Biochemist: The target is a lysine-specific metallo-endopeptidase domain-containing protein from Pseudomonadota, possibly just one domain of it: MRWARQRAIWIAKNIPSADVYFRNITAGSRSLTALLADSNIWVNFHATLNDFGVTPGAAGFATECAIGPSAFRIGRWTVLATLIHELAHCNGAPGGASTAAEDALPHCGLGTLTEFRTGVDDPHSPYTPGLSG

The starting antibody Fv, with its heavy chain (HC) and light chain (LC) each numbered sequentially, is: VH: DVQLQESGPSLVKPSQTLSLTCSVTGDLRRVNALSWIRKFPGNRLEYMGYVVYNGDTFYNPSLKSRISITRDTSKNQYYLDLNSVTTEDTATYYCANLLLEYWGQGTLVTVSA VL: DIVLTQSPATLSVTPGNSVSLSCRASQSVGFQLHWYQQKSHESPRLLIKYISKRDSGIPSRFRGRGRGTRFRLSINSVETEDFGMYFCQQSFGEPRTFGGGTKLEIK

Here is the predicted structure of the unmutated complex.
């Protein structure tokens, strides 16, 4: 979890498209930089979650989200991708048929969660060379 | 679900300011930032810049101090001002959302004496 | 600026045949490569976003692929409605840039 948060901070600092996308998800949305700096947003582990992550509650903004064990089993890049996806939901990205949260990933220099769901967590797969771990 | 429409003069004289308006109707939540793009004769497209809902802007360096993109949140309108135009600024001008998913119909602006 | 080079500039095809359009970036754009169609007297229309994801309502005969700096748009069994200009566009770098376009015309 700490590694994923550190990488997300690096992305926000070094990949300008990330903050632009996050700031523009919906009215009132904040940059990825601002979300990562907000101590009131809680990212929890959810031991029984069957998906990579969840942002519970009503549509719109949230202050809590969770990441499940399946993301951790695949690897740290999948945990990072899940973190960014769920932060987009905390920032107002709608669920359901919308791709707004998934589309945050390419703006952060990553592949989509669909790509990670094939069970590949290759540290040499991330898009940007500076994001290697 | 969302509609964008450009308006403004179709003829502008050299050295004047080109001023266009983009009006947004429908689901306004899908347009939180507004881009301007132009298409020159010969089918070359140029991304001009954007304004986000908080007023921050990005401008293509090729346009530098000549361009201004602004918004009026009370009217759901966005504005393009391009100063000191020449005949090389003759183009069809489009507004679109930030991700270029929704485009206006475009308006041809001719710069001629 | 990130330069997108499209080839060929013009592609003549008989309806029913398949074509492939090329887009090369001067540096890597990751997954932030998109394809647009523009027919005469119309606005650009988003076809493919993020290399390979068709936009809503886009027929399955349109397929995108590529990685890094090399991208292709395929149109299987071209229909008469498909003739027009095709542009690639990158959103990785600022300014965002378009390719020079490929004109798809009837043979």
């Amino acid at each position: 979890m700490r590694w994923a948060r550190q990488r997300a901070i690096w992305i926000a600092k070094n990949i300008p498209s990330a903050d632009v996308y996050f700031r523009n998800i919906t009215a009132g949305s904040r940059s990825l930089t601002a979300l990562l700096a907000d101590s009131n947003i809680w990212v929890n582990f959810h031991a029984t979650l069957n998906d990579f992550g969840v942002t519970p509650g009503a549509a719109g903004f949230a202050t809590e989200c969770a990441i499940g064990p399946s993301a951790f089993r695949i690897g740290r890049w999948t945990v990072l991708a899940t973190l960014i996806h769920e932060l987009a939901h905390c920032n107002g990205a709608p669920g359901g048929a919308s791709t707004a949260a998934e589309d945050a990933l390419p703006h952060c220099g990553l592949g989509t969660l669909t790509e990670f769901r094939t069970g590949v967590d290759d540290p040499h797969s991330p898009y940007t060379p500076g994001l290697s771990g | 679900d969302v509609q964008l429409q450009e308006s403004g003069p179709s003829l502008v004289k050299p050295s004047q300011t080109l001023s266009l308006t983009c009006s947004v109707t429908g689901d306004l939540r899908r347009v939180n930032a507004l881009s301007w793009i132009r298409k020159f004769p010969g089918n070359r497209l140029e991304y001009m810049g954007y304004v986000v809902y908080n007023g921050d802007t990005f401008y293509n360096p090729s346009l530098k101090s000549r361009i201004s993109i602004t918004r009026d949140t009370s009217k759901n309108q966005y504005y393009l001002d391009l100063n000191s135009v020449t005949t090389e600024d003759t183009a069809t001008y489009y507004c679109a959302n930030l991700l270029l998913e929704y485009w206006g119909q475009g308006t041809l602006v001719t710069v001629s004496a | 600026d990130i330069v997108l080079t499209q080839s060929p500039a013009t592609l003549s095809v008989t309806p029913g045949n398949s074509v492939s359009l090329s887009c090369r970036a001067s540096q890597s754009v990751g997954f932030q490569l998109h394809w647009y169609q523009q027919k005469s007297h119309e606005s650009p229309r988003l076809l493919i976003k993020y290399i390979s994801k068709r936009d809503s309502g886009i027929p399955s005969r349109f397929r995108g692929r590529g990685r890094g700096t090399r991208f292709r748009l395929s149109i299987n069994s071209v229909e008469t409605e498909d003739f027009g200009m095709y542009f690639c566009q990158q959103s990785f770098g600022e300014p965002r840039t378009f390719g020079g376009g490929t004109k798809l015309e009837i043979k």

Structural biologist: All structures and outcomes here are model predictions, untested by experiment.

Biochemist: The first trial combines HC N32K, LC G30L and LC F92Y. What do the original residues touch?

Structural biologist: The starting design has no reliable placement on the target, so I can't say. The predicted effect is negative. The variant is just as hard to place, leaving no contacts to explain the result. The start remains the parent, the best design so far.

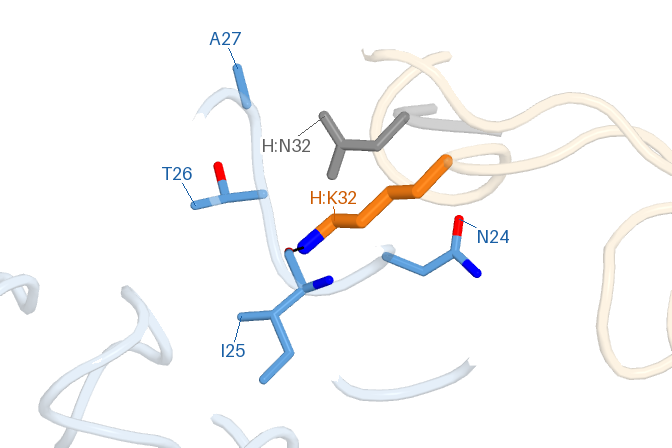
HC N32K near target N24, I25, T26 and A27, with the old side chain gray, the new one orange and the target's residues blue. The close-ups each come from a single predicted structure, whose polar contacts are dashed; only those that persist from model to model count as bonds in the text.

Biochemist: What about HC L98E with LC Y50V and K53H?

Structural biologist: These also begin without assignable contacts. Computed binding goes down, and the mutations are dropped. The pose stays uncertain, and I can't single out a cause.

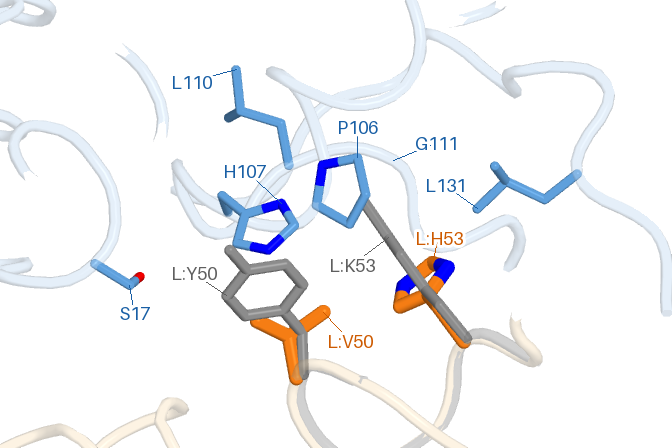
LC Y50V and K53H near target S17, P106, H107 and L110, with the old binder overlaid on the new pose.

Biochemist: And HC L98F alone?

Structural biologist: That leucine, in CDR-H3, has no known partner either. Predicted affinity is higher, and this becomes the parent. There is now a credible pose, with the phenylalanine against V20 and N24, a turn apart on a target helix. Its broad, rigid ring probably covers that surface better than leucine can.

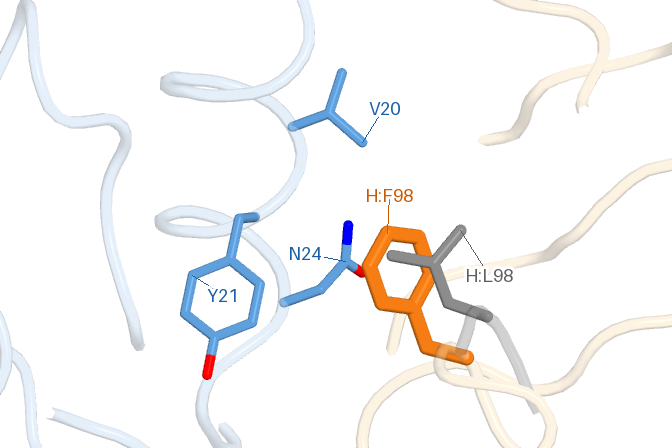
HC L98F with target V20, Y21 and N24.

Biochemist: What does LC G93N do?

Structural biologist: The glycine sits in CDR-L3 and makes no consistent contact with the target. Computed binding is about the same, so the parent stays. Asparagine finds no lasting partner either, which probably explains the indifference.

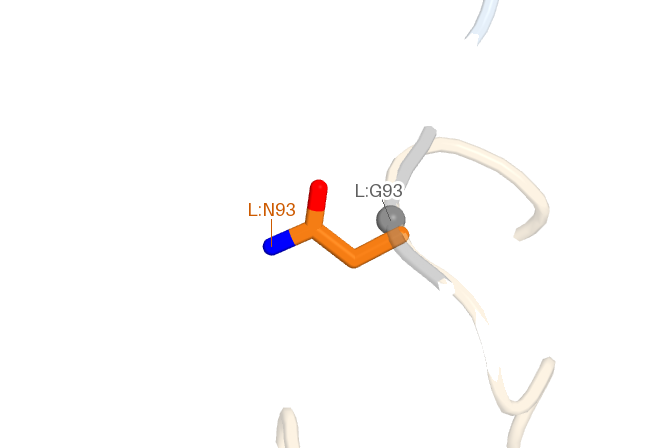
LC G93N, with no target residue close enough to draw.

Biochemist: Next comes HC F98D with LC E94L.

Structural biologist: HC F98 rests on target V20 and N24, while LC E94 only grazes V20. The variant is far inferior by the score and is discarded. It no longer has a dependable pose. I suspect the small, charged aspartate, which would be costly to bury against a valine, but the LC mutation could contribute.

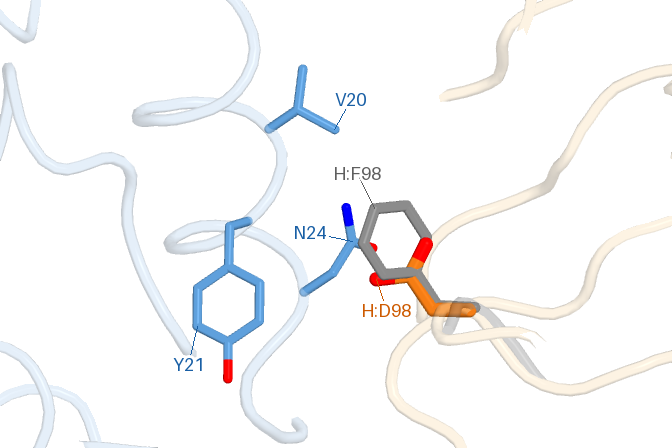
HC F98D with target V20, Y21 and N24, the variant overlaid on the parent's pose.

Biochemist: How about HC A33S, LC Q32L and LC S91G together?

Structural biologist: HC A33 brushes target N24. LC Q32 lies against target P106 and H107, hydrogen bonding to S17, H107 and the P106 backbone. LC S91 lightly contacts target S17 and H107.

The predicted effect is positive, and all three carry forward. HC S33 hydrogen bonds to target N24. LC L32 gives up the glutamine's hydrogen bonds but stays against P106 and H107, and LC G91 just skims S17. Elsewhere, LC F31 settles on target G109, while LC K49 and K53 lose their salt bridges to target D103. The new hydroxyl and nonpolar contact may outweigh those losses, though no one mutation can take the credit.

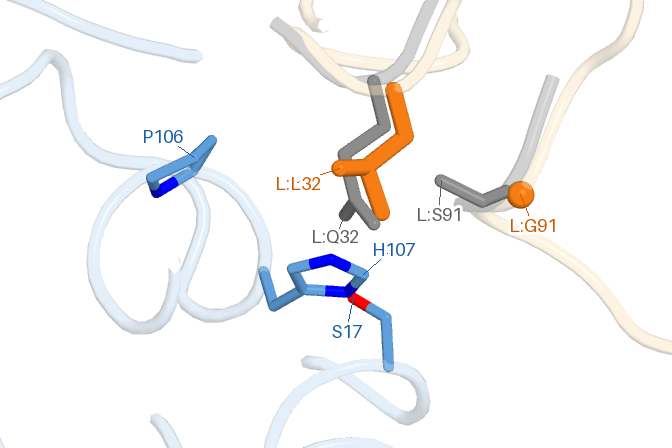
LC Q32L and S91G with target S17, P106 and H107.

Biochemist: What happens with HC N32K by itself on this parent?

Structural biologist: The asparagine, in CDR-H1, lies on target T26 and hydrogen bonds to the backbone of N24, T26 and A27. Predicted affinity is lower, so we keep it. Lysine retains the T26 contact, but the hydrogen bonds vanish and the pose shifts. A long, charged side chain may be awkward where the target's helix runs into a loop.

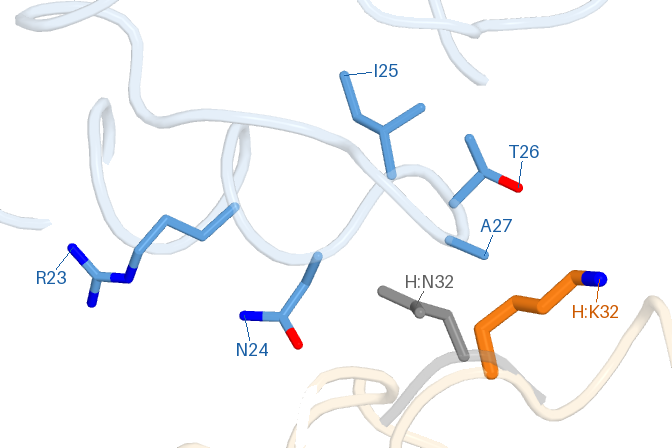
HC N32K with target R23, N24, I25, T26 and A27.

Biochemist: And HC N32Y, together with HC V52T and LC P95L?

Structural biologist: HC N32 has those same contacts, HC V52 grazes target R23 and N24, and LC P95 has no steady partner. The predicted effect is roughly neutral, and the parent stands. Tyrosine lies against target T26 and A27 without the backbone hydrogen bonds, HC T52 just reaches N24, and LC L95 remains uninvolved. LC E94 gains closer contact with target V20, but HC E101 approaches the like-charged target D103. Gains and losses may cancel.

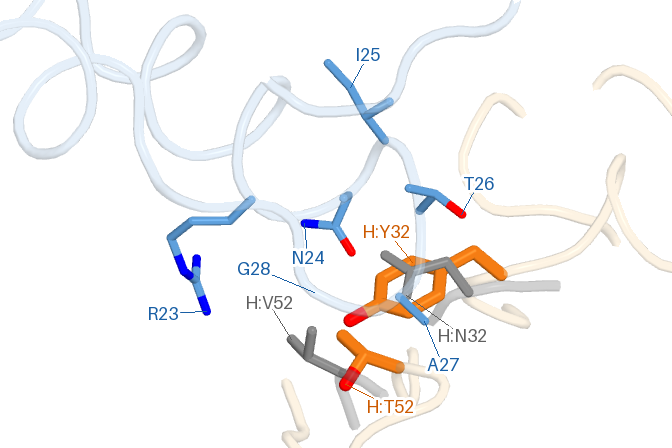
HC N32Y and V52T with the target stretch from R23 to G28.

Biochemist: What about LC Y50S?

Structural biologist: This CDR-L2 tyrosine spreads over target D103, P106 and H107 and hydrogen bonds to H107. Computed binding goes down sharply, so tyrosine stays. Serine makes only slight contact with P106. LC K49 and K53 regain their salt bridges to target D103, yet that doesn't compensate. Serine still offers a hydroxyl but has neither the ring's area nor its reach, and those seem to be what this helix needs.

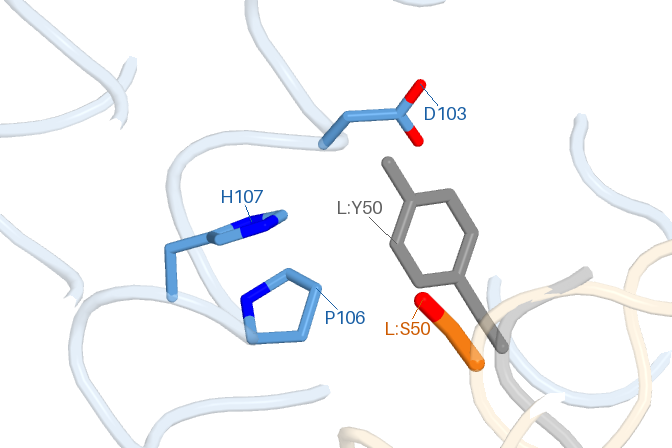
LC Y50S with target D103, P106 and H107.

Biochemist: Suppose we pair HC V52N with LC F92Y.

Structural biologist: HC V52 is at the fringe of target R23 and N24, and LC F92 brushes target I15 and S17. The pair is superior by the score and gives the new parent. HC N52 hydrogen bonds to target N24, and LC Y92 rests on target P16.

The pose shifts too. HC Y50 now lies against target N24 and hydrogen bonds to it, HC N32 trades its backbone bond to A27 for one to I25, and LC Y50 loses its hydrogen bond to H107. The richer network around N24 is a plausible reason, since an amide can both donate and accept hydrogen bonds. Aromatic rings also suit proline, so either mutation could matter.

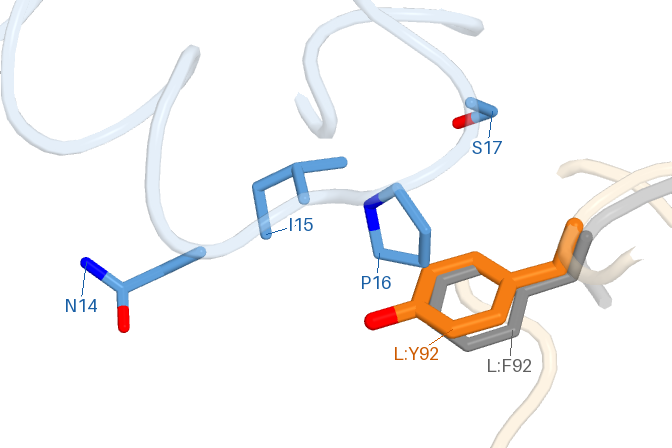
LC F92Y with target N14, I15, P16 and S17.

Biochemist: How do LC L32P, Y50W and G91N fare?

Structural biologist: LC L32 and Y50 share target P106 and H107, with Y50 also covering D103, and LC G91 is just within reach of target S17. Predicted affinity is much lower, and none is kept. The variant can't be placed with confidence. Proline might distort CDR-L1, and the larger tryptophan and asparagine might crowd the site, but I can't separate those possibilities.

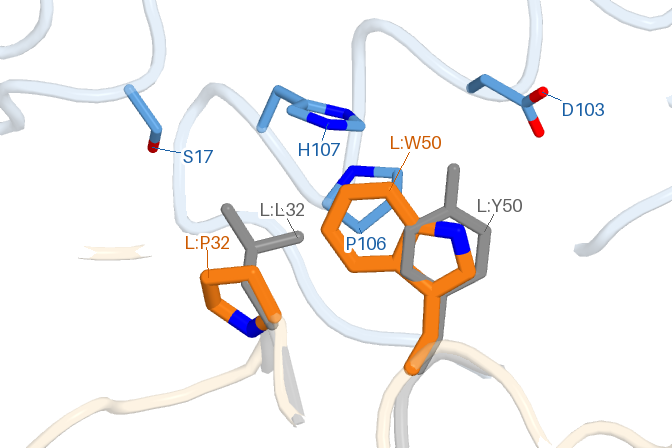
LC Y50W and L32P with target S17, D103, P106 and H107, the variant overlaid on the parent's pose.

Biochemist: What does HC Y53M do?

Structural biologist: That tyrosine, in CDR-H2, leans on target A27. Computed binding is essentially level, so the parent is retained. Methionine makes the same contact, suggesting that the alanine needs only some nonpolar surface beside it.

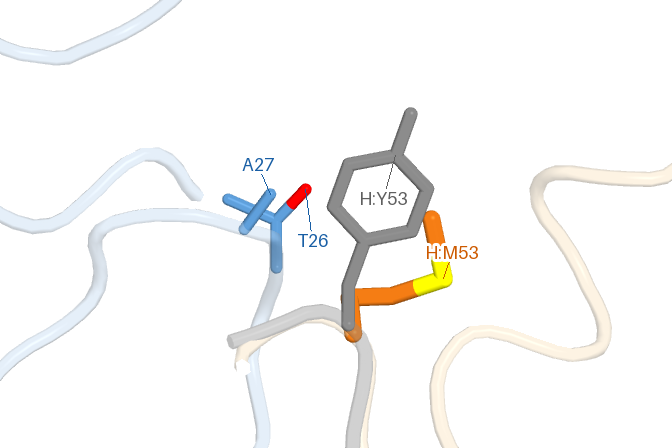
HC Y53M with target T26 and A27.

Biochemist: And HC N32Y on its own?

Structural biologist: In this parent, the asparagine lies on target T26 and hydrogen bonds to the backbone of N24 and I25. Predicted affinity is about unchanged, and asparagine stays. Tyrosine keeps the T26 contact without those bonds, so they appear dispensable, perhaps because the ring makes up for them. Lysine's earlier setback may therefore reflect its charge or flexibility as well as the missing bonds.

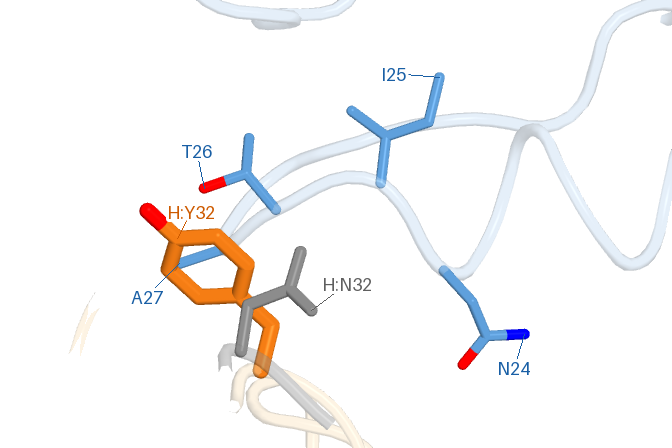
HC N32Y with target N24, I25, T26 and A27.

Biochemist: What about LC Y92V with E94Q?

Structural biologist: In CDR-L3, Y92 rests on target P16 and E94 lies against target V20. The predicted effect is negative, so both are dropped. Valine leaves P16 and only brushes S17, while glutamine keeps just a faint contact with V20. The loop probably covers less of the helix, though the blame can't be divided.

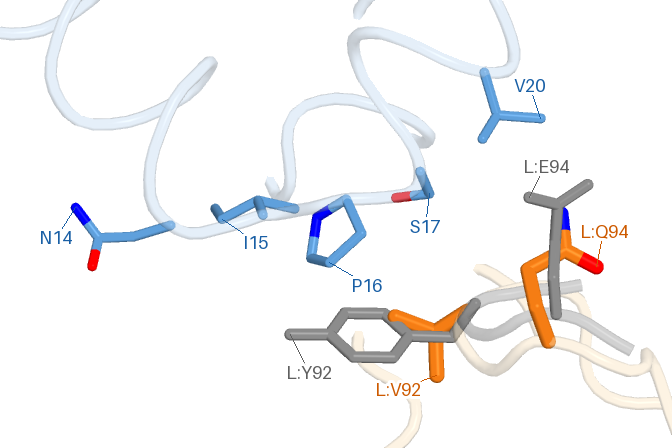
LC Y92V and E94Q with target N14, I15, P16, S17 and V20.

Biochemist: Which design is best overall?

Structural biologist: The one carrying HC A33S, V52N and L98F with LC Q32L, S91G and F92Y. Its predicted affinity is far higher than the start's, although the modelled interface is only moderately confident. Its sequence is: VH: DVQLQESGPSLVKPSQTLSLTCSVTGDLRRVNSLSWIRKFPGNRLEYMGYVNYNGDTFYNPSLKSRISITRDTSKNQYYLDLNSVTTEDTATYYCANFLLEYWGQGTLVTVSA VL: DIVLTQSPATLSVTPGNSVSLSCRASQSVGFLLHWYQQKSHESPRLLIKYISKRDSGIPSRFRGRGRGTRFRLSINSVETEDFGMYFCQQGYGEPRTFGGGTKLEIK

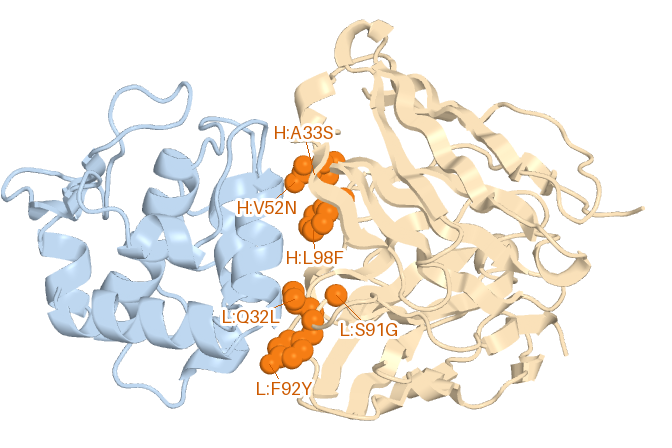
The final complex, with the target pale blue, the binder pale orange and side chains that differ from the start as orange spheres.

Biochemist: So what does this target want from a binder?

Structural biologist: The predictions favor aromatic cover on two helical patches. On one, HC F98 lies across target V20, Y21 and N24, supported by HC L99 on Y21, LC Y92 on P16 and LC E94 on V20. On the other, LC Y50 covers target D103, P106 and H107, with nonpolar LC L32 alongside and LC F31 on the adjoining G109 to G111 loop. HC F98 and LC Y50 have the clearest support, because each was changed alone.

They also favor neutral hydrogen-bonding partners around target N24, supplied by HC S33, Y50 and N52, while HC N54 bonds to the target G28 backbone. There is latitude at HC 32 for asparagine or tyrosine, at HC 53 for tyrosine or methionine, and at LC 93 for glycine or asparagine.

They argue against lysine at HC 32 and against shrinking LC Y50, even if salt bridges to target D103 return. With less certainty, since these came in combinations, they disfavor an acidic residue at HC 98, losing the ring at LC 92, and combining proline at LC 32 with larger residues at LC 50 and 91.